# Editing a minibinder against a LytTR-type domain

The surface covered by this minibinder had two main parts: an N-terminal patch with exposed aromatic side chains, and a more charged region where a basic loop lay beside the C-terminal helix. The target was an HTH LytTR-type domain-containing protein from Bacillota, and the 89-residue binder met it mostly through the first and third of its three helices.

Target sequence: MKYYKEVFKKRIAVKVKRQHRYLEINDIMYVESDKHVLNIHLKDSRVIQTTEKLSELEKTINSKRFIRCYQSYLVNMDYIKDAKTDFILSNDIRIPIRVRGRKEIIERYHKYYSAERMNDHL

Starting binder: MPIPHFSPPEKLELLEVYRDPARRAVREAALDMENPAMARYFREGIPLLRHIRRLIRAQLERGEAPSDRTVHETHLAALRIVQGVAAAQ

Structure prediction before any mutation:
């Protein structure tokens, strides 16, 4: 039972203080760059801080589900419930979408969610 | 590997466990359909998600749990798509 569940999890190592902490990427809601640290916001409201660069964390995550909608934000699209001039997350946090290329970013969000709607016509 | 026996509640839990990552993989593949591998995983993933939904509905609505073999084969199909999409990125 446990094996059948664990094989679908994807974990990444993140440097926290002097240690590595392993995070399941499906639990990451969004990442915010603030001065010299990244704030990794988890679905359970915990915040993990790291001194890694946002661009390097994005590469480590290596998942198209994460969208760089603003210079200082990386957002997991699984937690976006609406899109206007900003993204509205499942916990009602609003994340800005950059003005340049906004239409493309919003189209990517809609494309991500439309894929399975093809199955709902039964 | 021998096919393990699962109780009906365990089978339902496993089908839900397979559905979520398969759904995410299909959504990821949809973002990169110009890649032939992604297009293939997308096309294969849609009927798998439909199959999983039918199995869940049959069990919840009619008490008809799938066989242990069907649960195992569904696991293998989901794993192949999830791993394939991850490797094609």
């Amino acid at each position: 039972m446990k094996y059948y569940k664990e094989v679908f999890k994807k974990r990444i190592a993140v440097k926290v203080k002097r240690q590595h902490r392993y995070l399941e990427i499906n639990d990451i809601m969004y990442v915010e760059s603030d001065k010299h640290v990244l704030n990794i916001h988890l679905k359970d409201s915990r915040v993990i801080q790291t001194t890694e660069k946002l661009s390097e964390l994005e590469k480590t995550i290596n998942s198209k589900r994460f969208i760089r909608c603003y210079q200082s934000y990386l957002v997991n699209m699984d937690y976006i419930k609406d899109a206007k001039t900003d993204f509205i997350l499942s916990n009602d946090i609003r994340i800005p979408i950059r003005v340049r290329g906004r239409k493309e970013i919003i189209e990517r969000y809609h494309k991500y969610y439309s894929a399975e709607r093809m199955n709902d016509h039964l | 590997m021998p096919i393990p026996h699962f109780s009906p509640p365990e089978k339902l839990e496993l089908l839900e466990v397979y559905r979520d990552p398969a759904r995410r993989a299909v959504r990821e593949a949809a973002l990169d359909m110009e890649n032939p591998a992604m297009a293939r995983y997308f096309r294969e993933g849609i009927p798998l998600l439909r199959h999983i939904r039918r199995l869940i509905r049959a069990q919840l609505e009619r008490g008809e749990a799938p066989s242990d073999r069907t649960v195992h084969e569904t696991h293998l199909a989901a794993l192949r798509i999830v791993q394939g999409v991850a490797a094609a990125q």

All structures and binding outcomes here were predictions, with no measured affinities behind them.

## 1. T74V

The T74V mutant ranked higher than the starting design and was carried forward. Neither threonine nor valine at this helix 3 position kept a steady contact with the target. Elsewhere, binder Arg27 gained contact with target Ala115, and binder Glu28 settled against target Ser63 and Lys64. The benefit may have been indirect, but the contacts did not show how it arose.

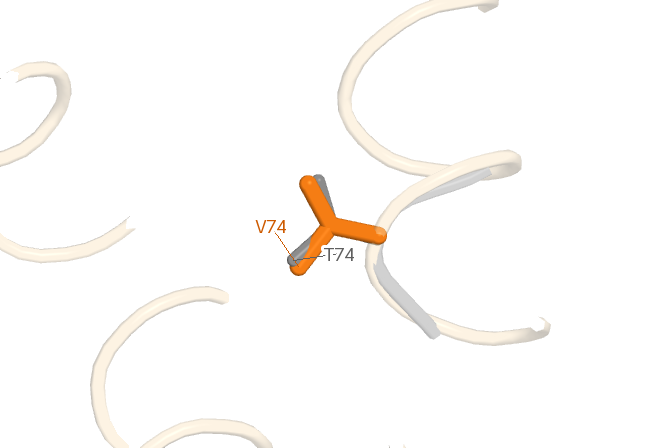
T74V, with no target residue near enough to draw; close-ups show the old side chain in gray, the new one in orange and target residues in blue. Throughout, dashed lines are the polar contacts of just the one model drawn; a bond that most other predictions lack is treated as absent in the text.

## 2. L31Y

L31Y was predicted to bind far more weakly than the best design so far. Binder Leu31, on helix 1, had nestled among target Lys64, Arg108, Lys111 and Tyr112, whose long side chains and aromatic ring could shelter a hydrophobic group. The mutant could not be placed reliably on the target. Tyrosine may have been too long and rigid for that space.

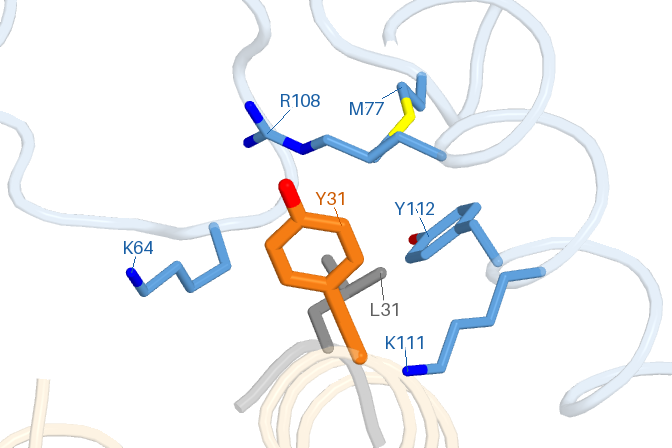
L31Y with target Lys64, Met77, Arg108, Lys111 and Tyr112.

## 3. E28Y

With E28Y, the design ranked far lower. Binder Glu28 had reached from helix 1 into the target's basic loop, forming a salt bridge with Arg65 and hydrogen bonds to Ser63 and the Lys64 backbone. No trustworthy complex emerged with tyrosine, plausibly because a bulky, neutral ring could not replace a carboxylate serving several partners.

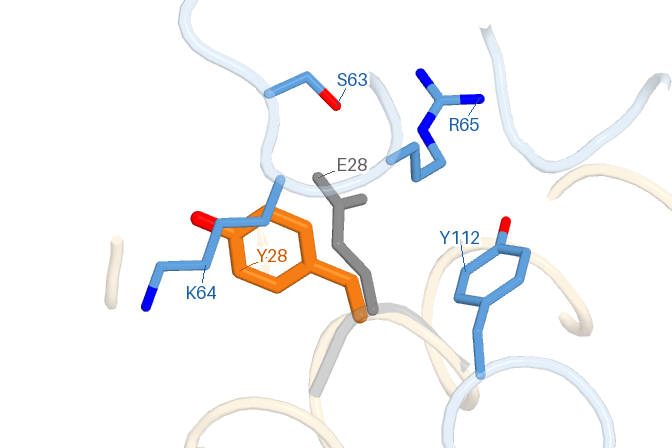
E28Y with target Ser63, Lys64, Arg65 and Tyr112.

## 4. H75L

H75L underperformed in silico. On helix 3, leucine touched target Tyr4 and Phe8 just as histidine had. Binder Arg53 gained a salt bridge to target Asp120, but losses elsewhere included the hydrogen bond from binder Glu28 to the target Lys64 backbone. The flat histidine ring may have suited its aromatic neighbours better, though the local contacts did not settle this.

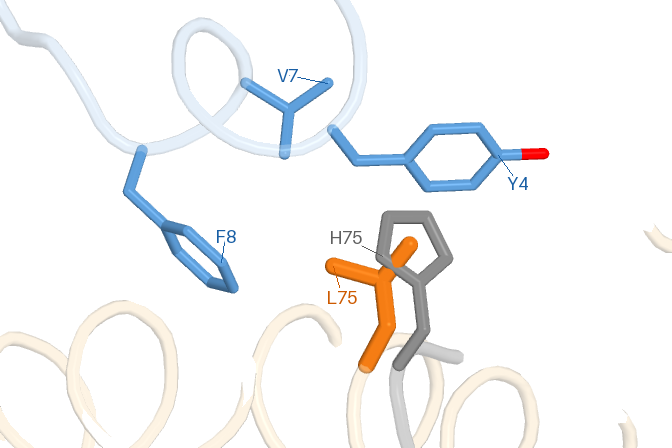
H75L beside target Tyr4, Val7 and Phe8.

## 5. L14Y+L31R

The L14Y+L31R mutant was expected to be a much weaker binder. Both leucines sat on helix 1, Leu14 against target Met1 and Tyr4, and Leu31 in the pocket by target Tyr112. The mutant's binding position was uncertain. Arginine among target Lys64, Arg108 and Lys111 could have caused repulsion, but its effect could not be separated from that of L14Y.

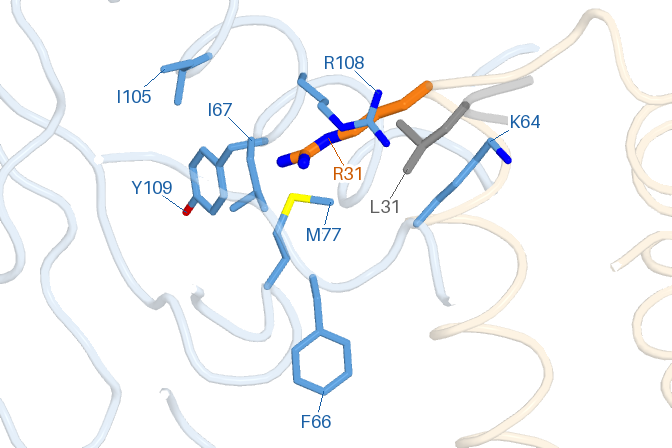
L31R laid onto the earlier design's pose, with target residues including Lys64, Met77, Arg108 and Tyr109.

## 6. L31F+R53H

L31F+R53H ranked far below the best design so far. Phenylalanine kept the leucine's partners and also reached target Met77. On helix 2, binder Arg53 had formed a salt bridge with target Glu116, whereas histidine touched target Leu122. Binder Arg24 and Arg27 gained salt bridges, so added contacts were no guarantee of improvement. Crowding by the ring, the loss of Arg53, or both could have been responsible.

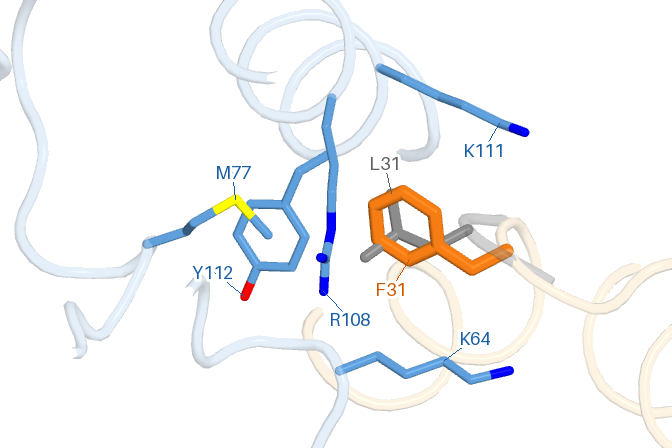
L31F among target Lys64, Met77, Arg108, Lys111 and Tyr112.

## 7. Q89Y

Weaker binding was predicted for Q89Y. The binder's C-terminal glutamine had hydrogen-bonded to target Lys64, while tyrosine only rested against it. Binder Leu14 also lost contact with target Tyr4, although binder Arg27 gained a salt bridge to target Glu116. Trading a polar interaction for bulk may have been unfavorable here.

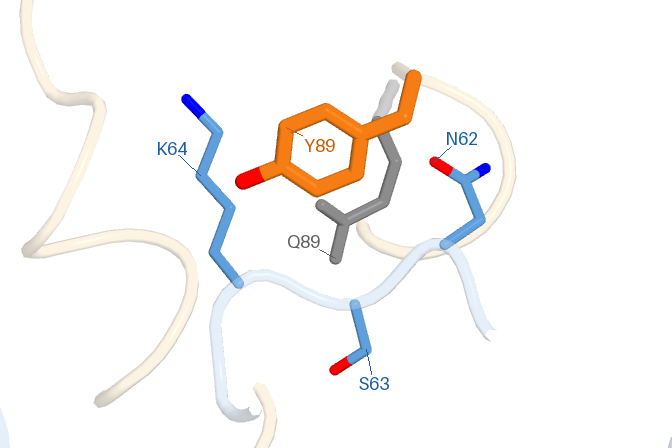
Q89Y near target Asn62, Ser63 and Lys64.

## 8. E13R

E13R left the ranking about the same and was not kept. On helix 1, binder Glu13 had touched target Met1 and formed a salt bridge with target Lys5; arginine retained only the Met1 contact. Either that bridge contributed little, as is common for exposed ion pairs, or new bonds from binder Arg27 to target Glu116 and the Tyr112 backbone compensated.

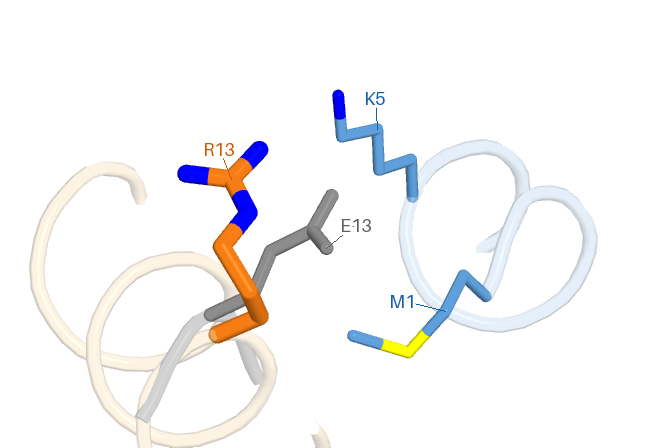
E13R beside target Met1 and Lys5.

## 9. R53H+Q89D

Together, R53H+Q89D underperformed in silico. Binder His53 had no lasting target contact to replace the arginine's salt bridge with Glu116. Binder Asp89 merely grazed target Asn62, Ser63 and Lys64, without the glutamine's hydrogen bond. Aspartate's charge suited the basic loop, but its reach may have been too short. Either loss could have explained the decline.

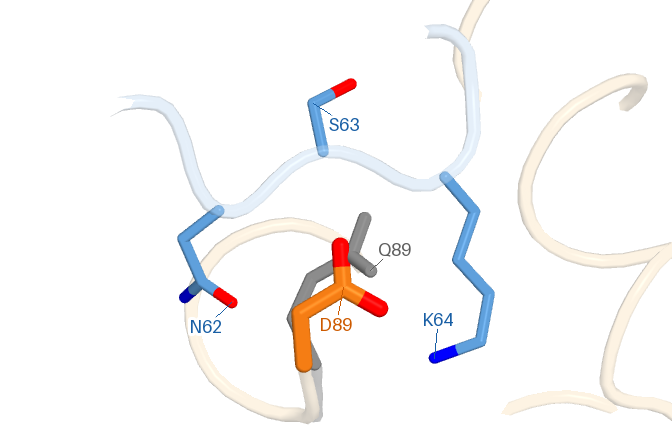
Q89D near target Asn62, Ser63 and Lys64.

## 10. P21Q+V26I

P21Q+V26I was predicted to bind more tightly and became the best design so far. Binder Gln21 preserved the proline's contact with target Phe8, while Ile26 leaned on target Glu116 where valine had only brushed Ala115. Salt bridges appeared from binder Arg24 to target Asp78 and from binder Arg27 to target Glu116. Replacing proline may have relaxed helix 1, and isoleucine offered more reach, but neither edit was tested alone.

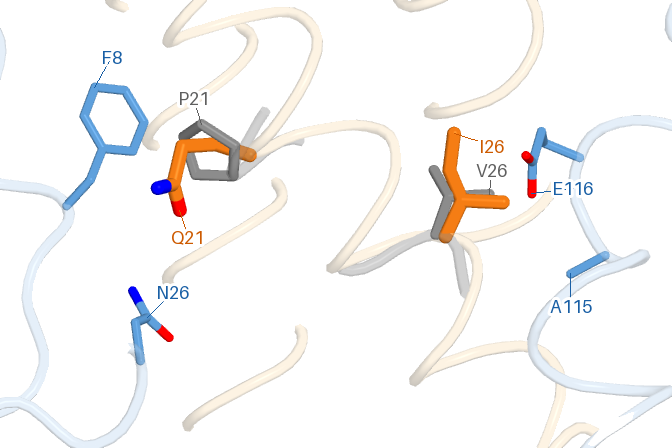
P21Q+V26I with target Phe8, Asn26, Ala115 and Glu116.

## 11. Q21M+R24E

Q21M+R24E ranked far lower. Binder Gln21 had touched target Phe8, and binder Arg24 had a hydrogen bond to target Asn26 and a salt bridge to Asp78, despite lying near target Arg65. The mutant yielded no dependable binding geometry. Repulsion between the new glutamate and target Asp78 was a plausible cause, though methionine may have contributed.

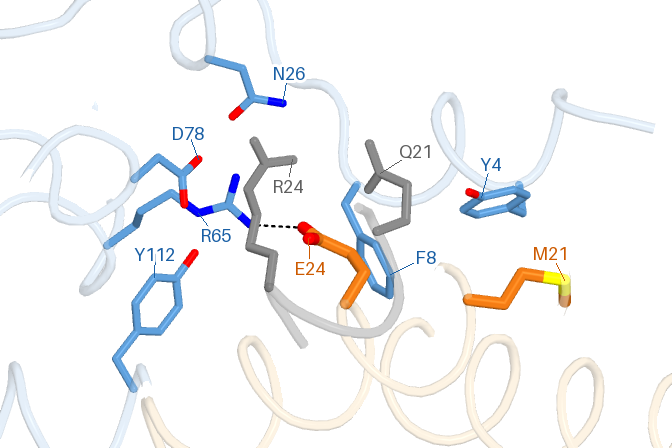
Q21M+R24E with target residues including Phe8, Asn26, Arg65 and Asp78.

## 12. R50K

Predicted binding was essentially unchanged by R50K, so arginine stayed. From helix 2 it had lain against target Leu122, whereas lysine only skimmed target Asn119, Asp120 and Leu122. This contact with the target's tail seemed to tolerate a swap that preserved the charge.

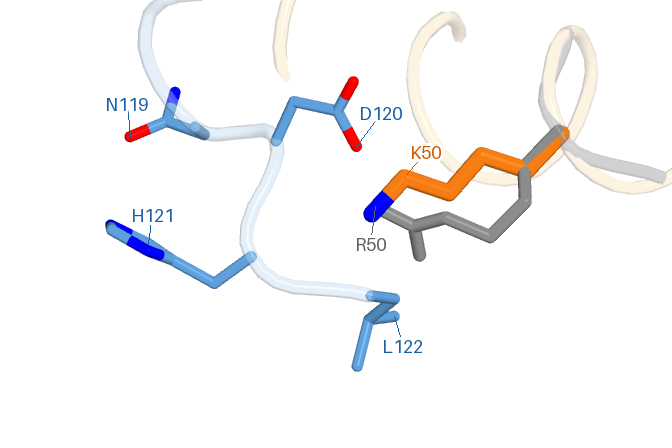
R50K near target Asn119, Asp120, His121 and Leu122.

## 13. Q21N

The Q21N mutant ranked about level with the best design so far and was set aside. Asparagine still reached target Phe8 from helix 1 despite being one methylene shorter. The exact length of the amide side chain apparently mattered little.

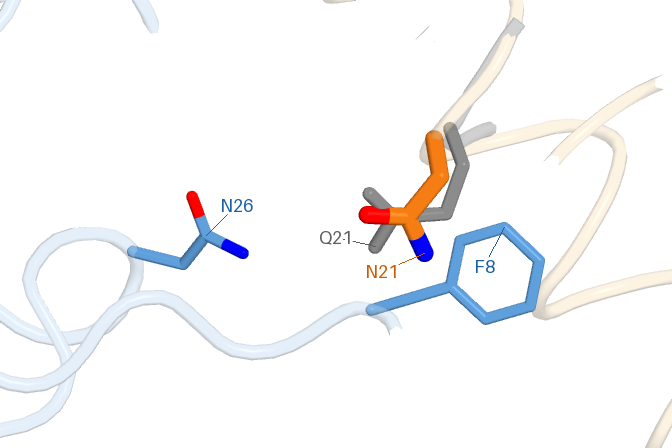
Q21N beside target Phe8 and Asn26.

## 14. V17F

V17F outperformed the best design so far in silico and was adopted. Valine on helix 1 had contacted only target Lys5, while phenylalanine reached both Lys5 and Phe8. Binder Glu13 and Leu14 also gained contact with target Lys5. The larger ring probably filled spare room and covered more of the aromatic patch.

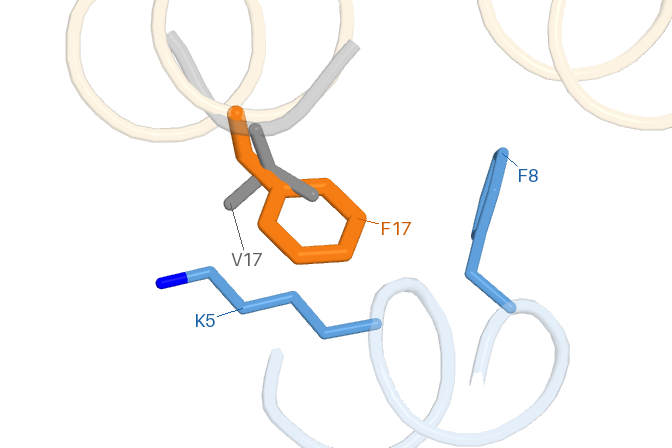
V17F beside target Lys5 and Phe8.

## 15. V82Y

V82Y made no clear difference to the ranking and was not retained. Tyrosine on helix 3 kept the valine's contact with target Phe8 and added hydrogen bonds to the backbone of target Phe8 and Lys10. However, binder His75 lost contact with target Phe8, and binder Arg24 no longer lay against target Asn26, so gains and losses may have cancelled.

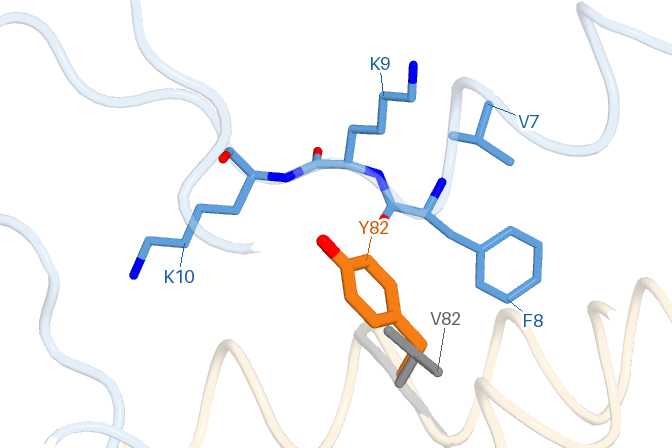
V82Y with target Val7, Phe8, Lys9 and Lys10.

## 16. I46L

I46L was expected to bind about equally well, and isoleucine remained. Both isomers rested against target Glu116 from helix 2. Binder Ile26 lost its contact with that residue, while binder Gln89 gained a hydrogen bond to target Lys64. Side-chain branching seemed unimportant at position 46.

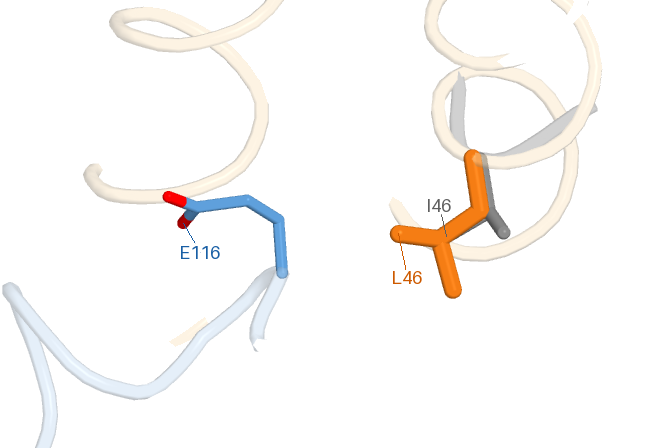
I46L beside target Glu116.

## 17. A78R

Much weaker binding was predicted for A78R. The small alanine on helix 3 had sat against target Phe8. Arginine gave up that contact for hydrogen bonds to the backbone of target Tyr4 and Glu6, and binder Leu79 lost touch with target Val7. A long, charged side chain probably disrupted a close hydrophobic fit that the new bonds could not replace.

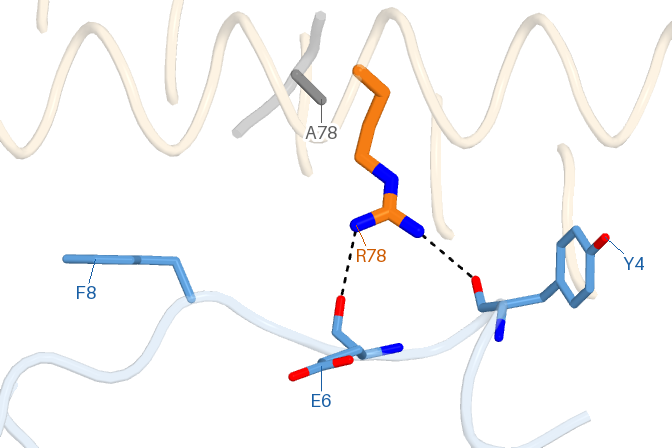
A78R with target Tyr4, Glu6 and Phe8.

## 18. M1F+F42W

M1F+F42W ranked about the same as the best design so far, and neither edit was kept. Binder position 1 made no persistent target contact in either form. On helix 2, Phe42 had touched target Ala115; tryptophan hydrogen-bonded to that residue's backbone and reached target Met118. Binder Arg53 also gained a salt bridge to target Glu116. The contacts did not explain why these additions brought no benefit.

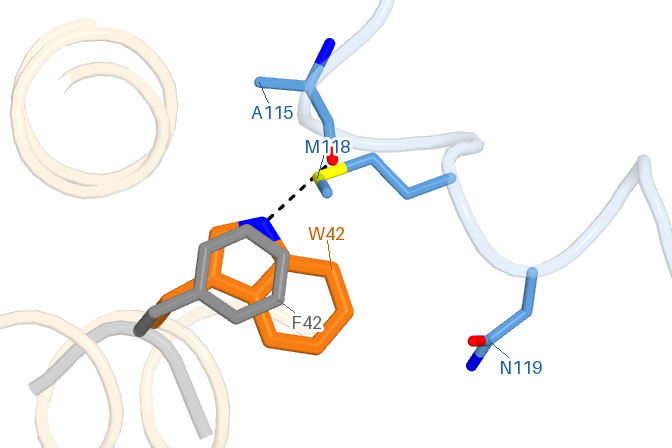
F42W near target Ala115, Met118 and Asn119.

## The resulting design and what the target favored

The overall best design was V17F+P21Q+V26I+T74V. It ranked far higher than the start, and its interface was predicted with confidence.

Final binder: MPIPHFSPPEKLELLEFYRDQARRAIREAALDMENPAMARYFREGIPLLRHIRRLIRAQLERGEAPSDRTVHEVHLAALRIVQGVAAAQ

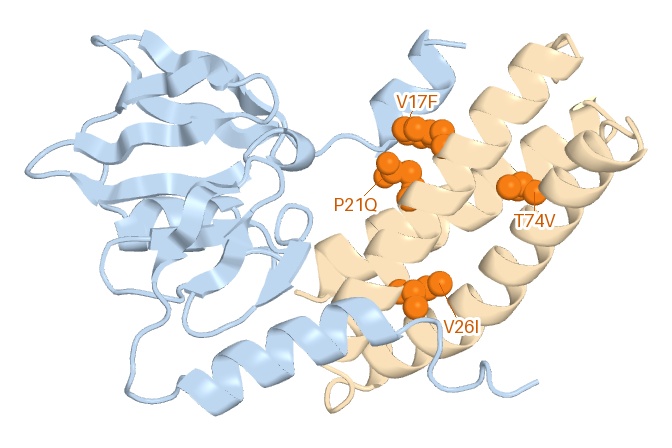
The whole final complex, with the target in pale blue, the binder in pale orange and side chains that differ from the start as orange spheres.

At the N-terminal patch, the predictions favored close, largely nonpolar cover of target Tyr4 and Phe8. Binder Phe17, Tyr18, His75, Ala78, Leu79 and Val82 surrounded target Phe8. The preferred size depended on position: an aromatic ring beat valine at 17, histidine beat leucine at 75, and alanine far outranked arginine at 78. Binder Gln21 and Ile26 were favored as a pair, and Val74 helped without a steady target contact.

At the charged region, the predictions favored keeping a carboxylate at binder position 28 for the target's basic loop, leucine at 31 for the pocket by target Tyr112, and a hydrogen-bonding glutamine at 89. Arginines at 24 and 53 also looked worth preserving, though that evidence came only from paired edits. Binder positions 13, 42, 46, 50 and 82 tolerated the replacements tried.

The predictions argued against aromatic or basic replacements at binder position 31, removing the charge at 28, probably reversing it at 24, and giving up a snug fit on target Phe8 in exchange for extra hydrogen bonds.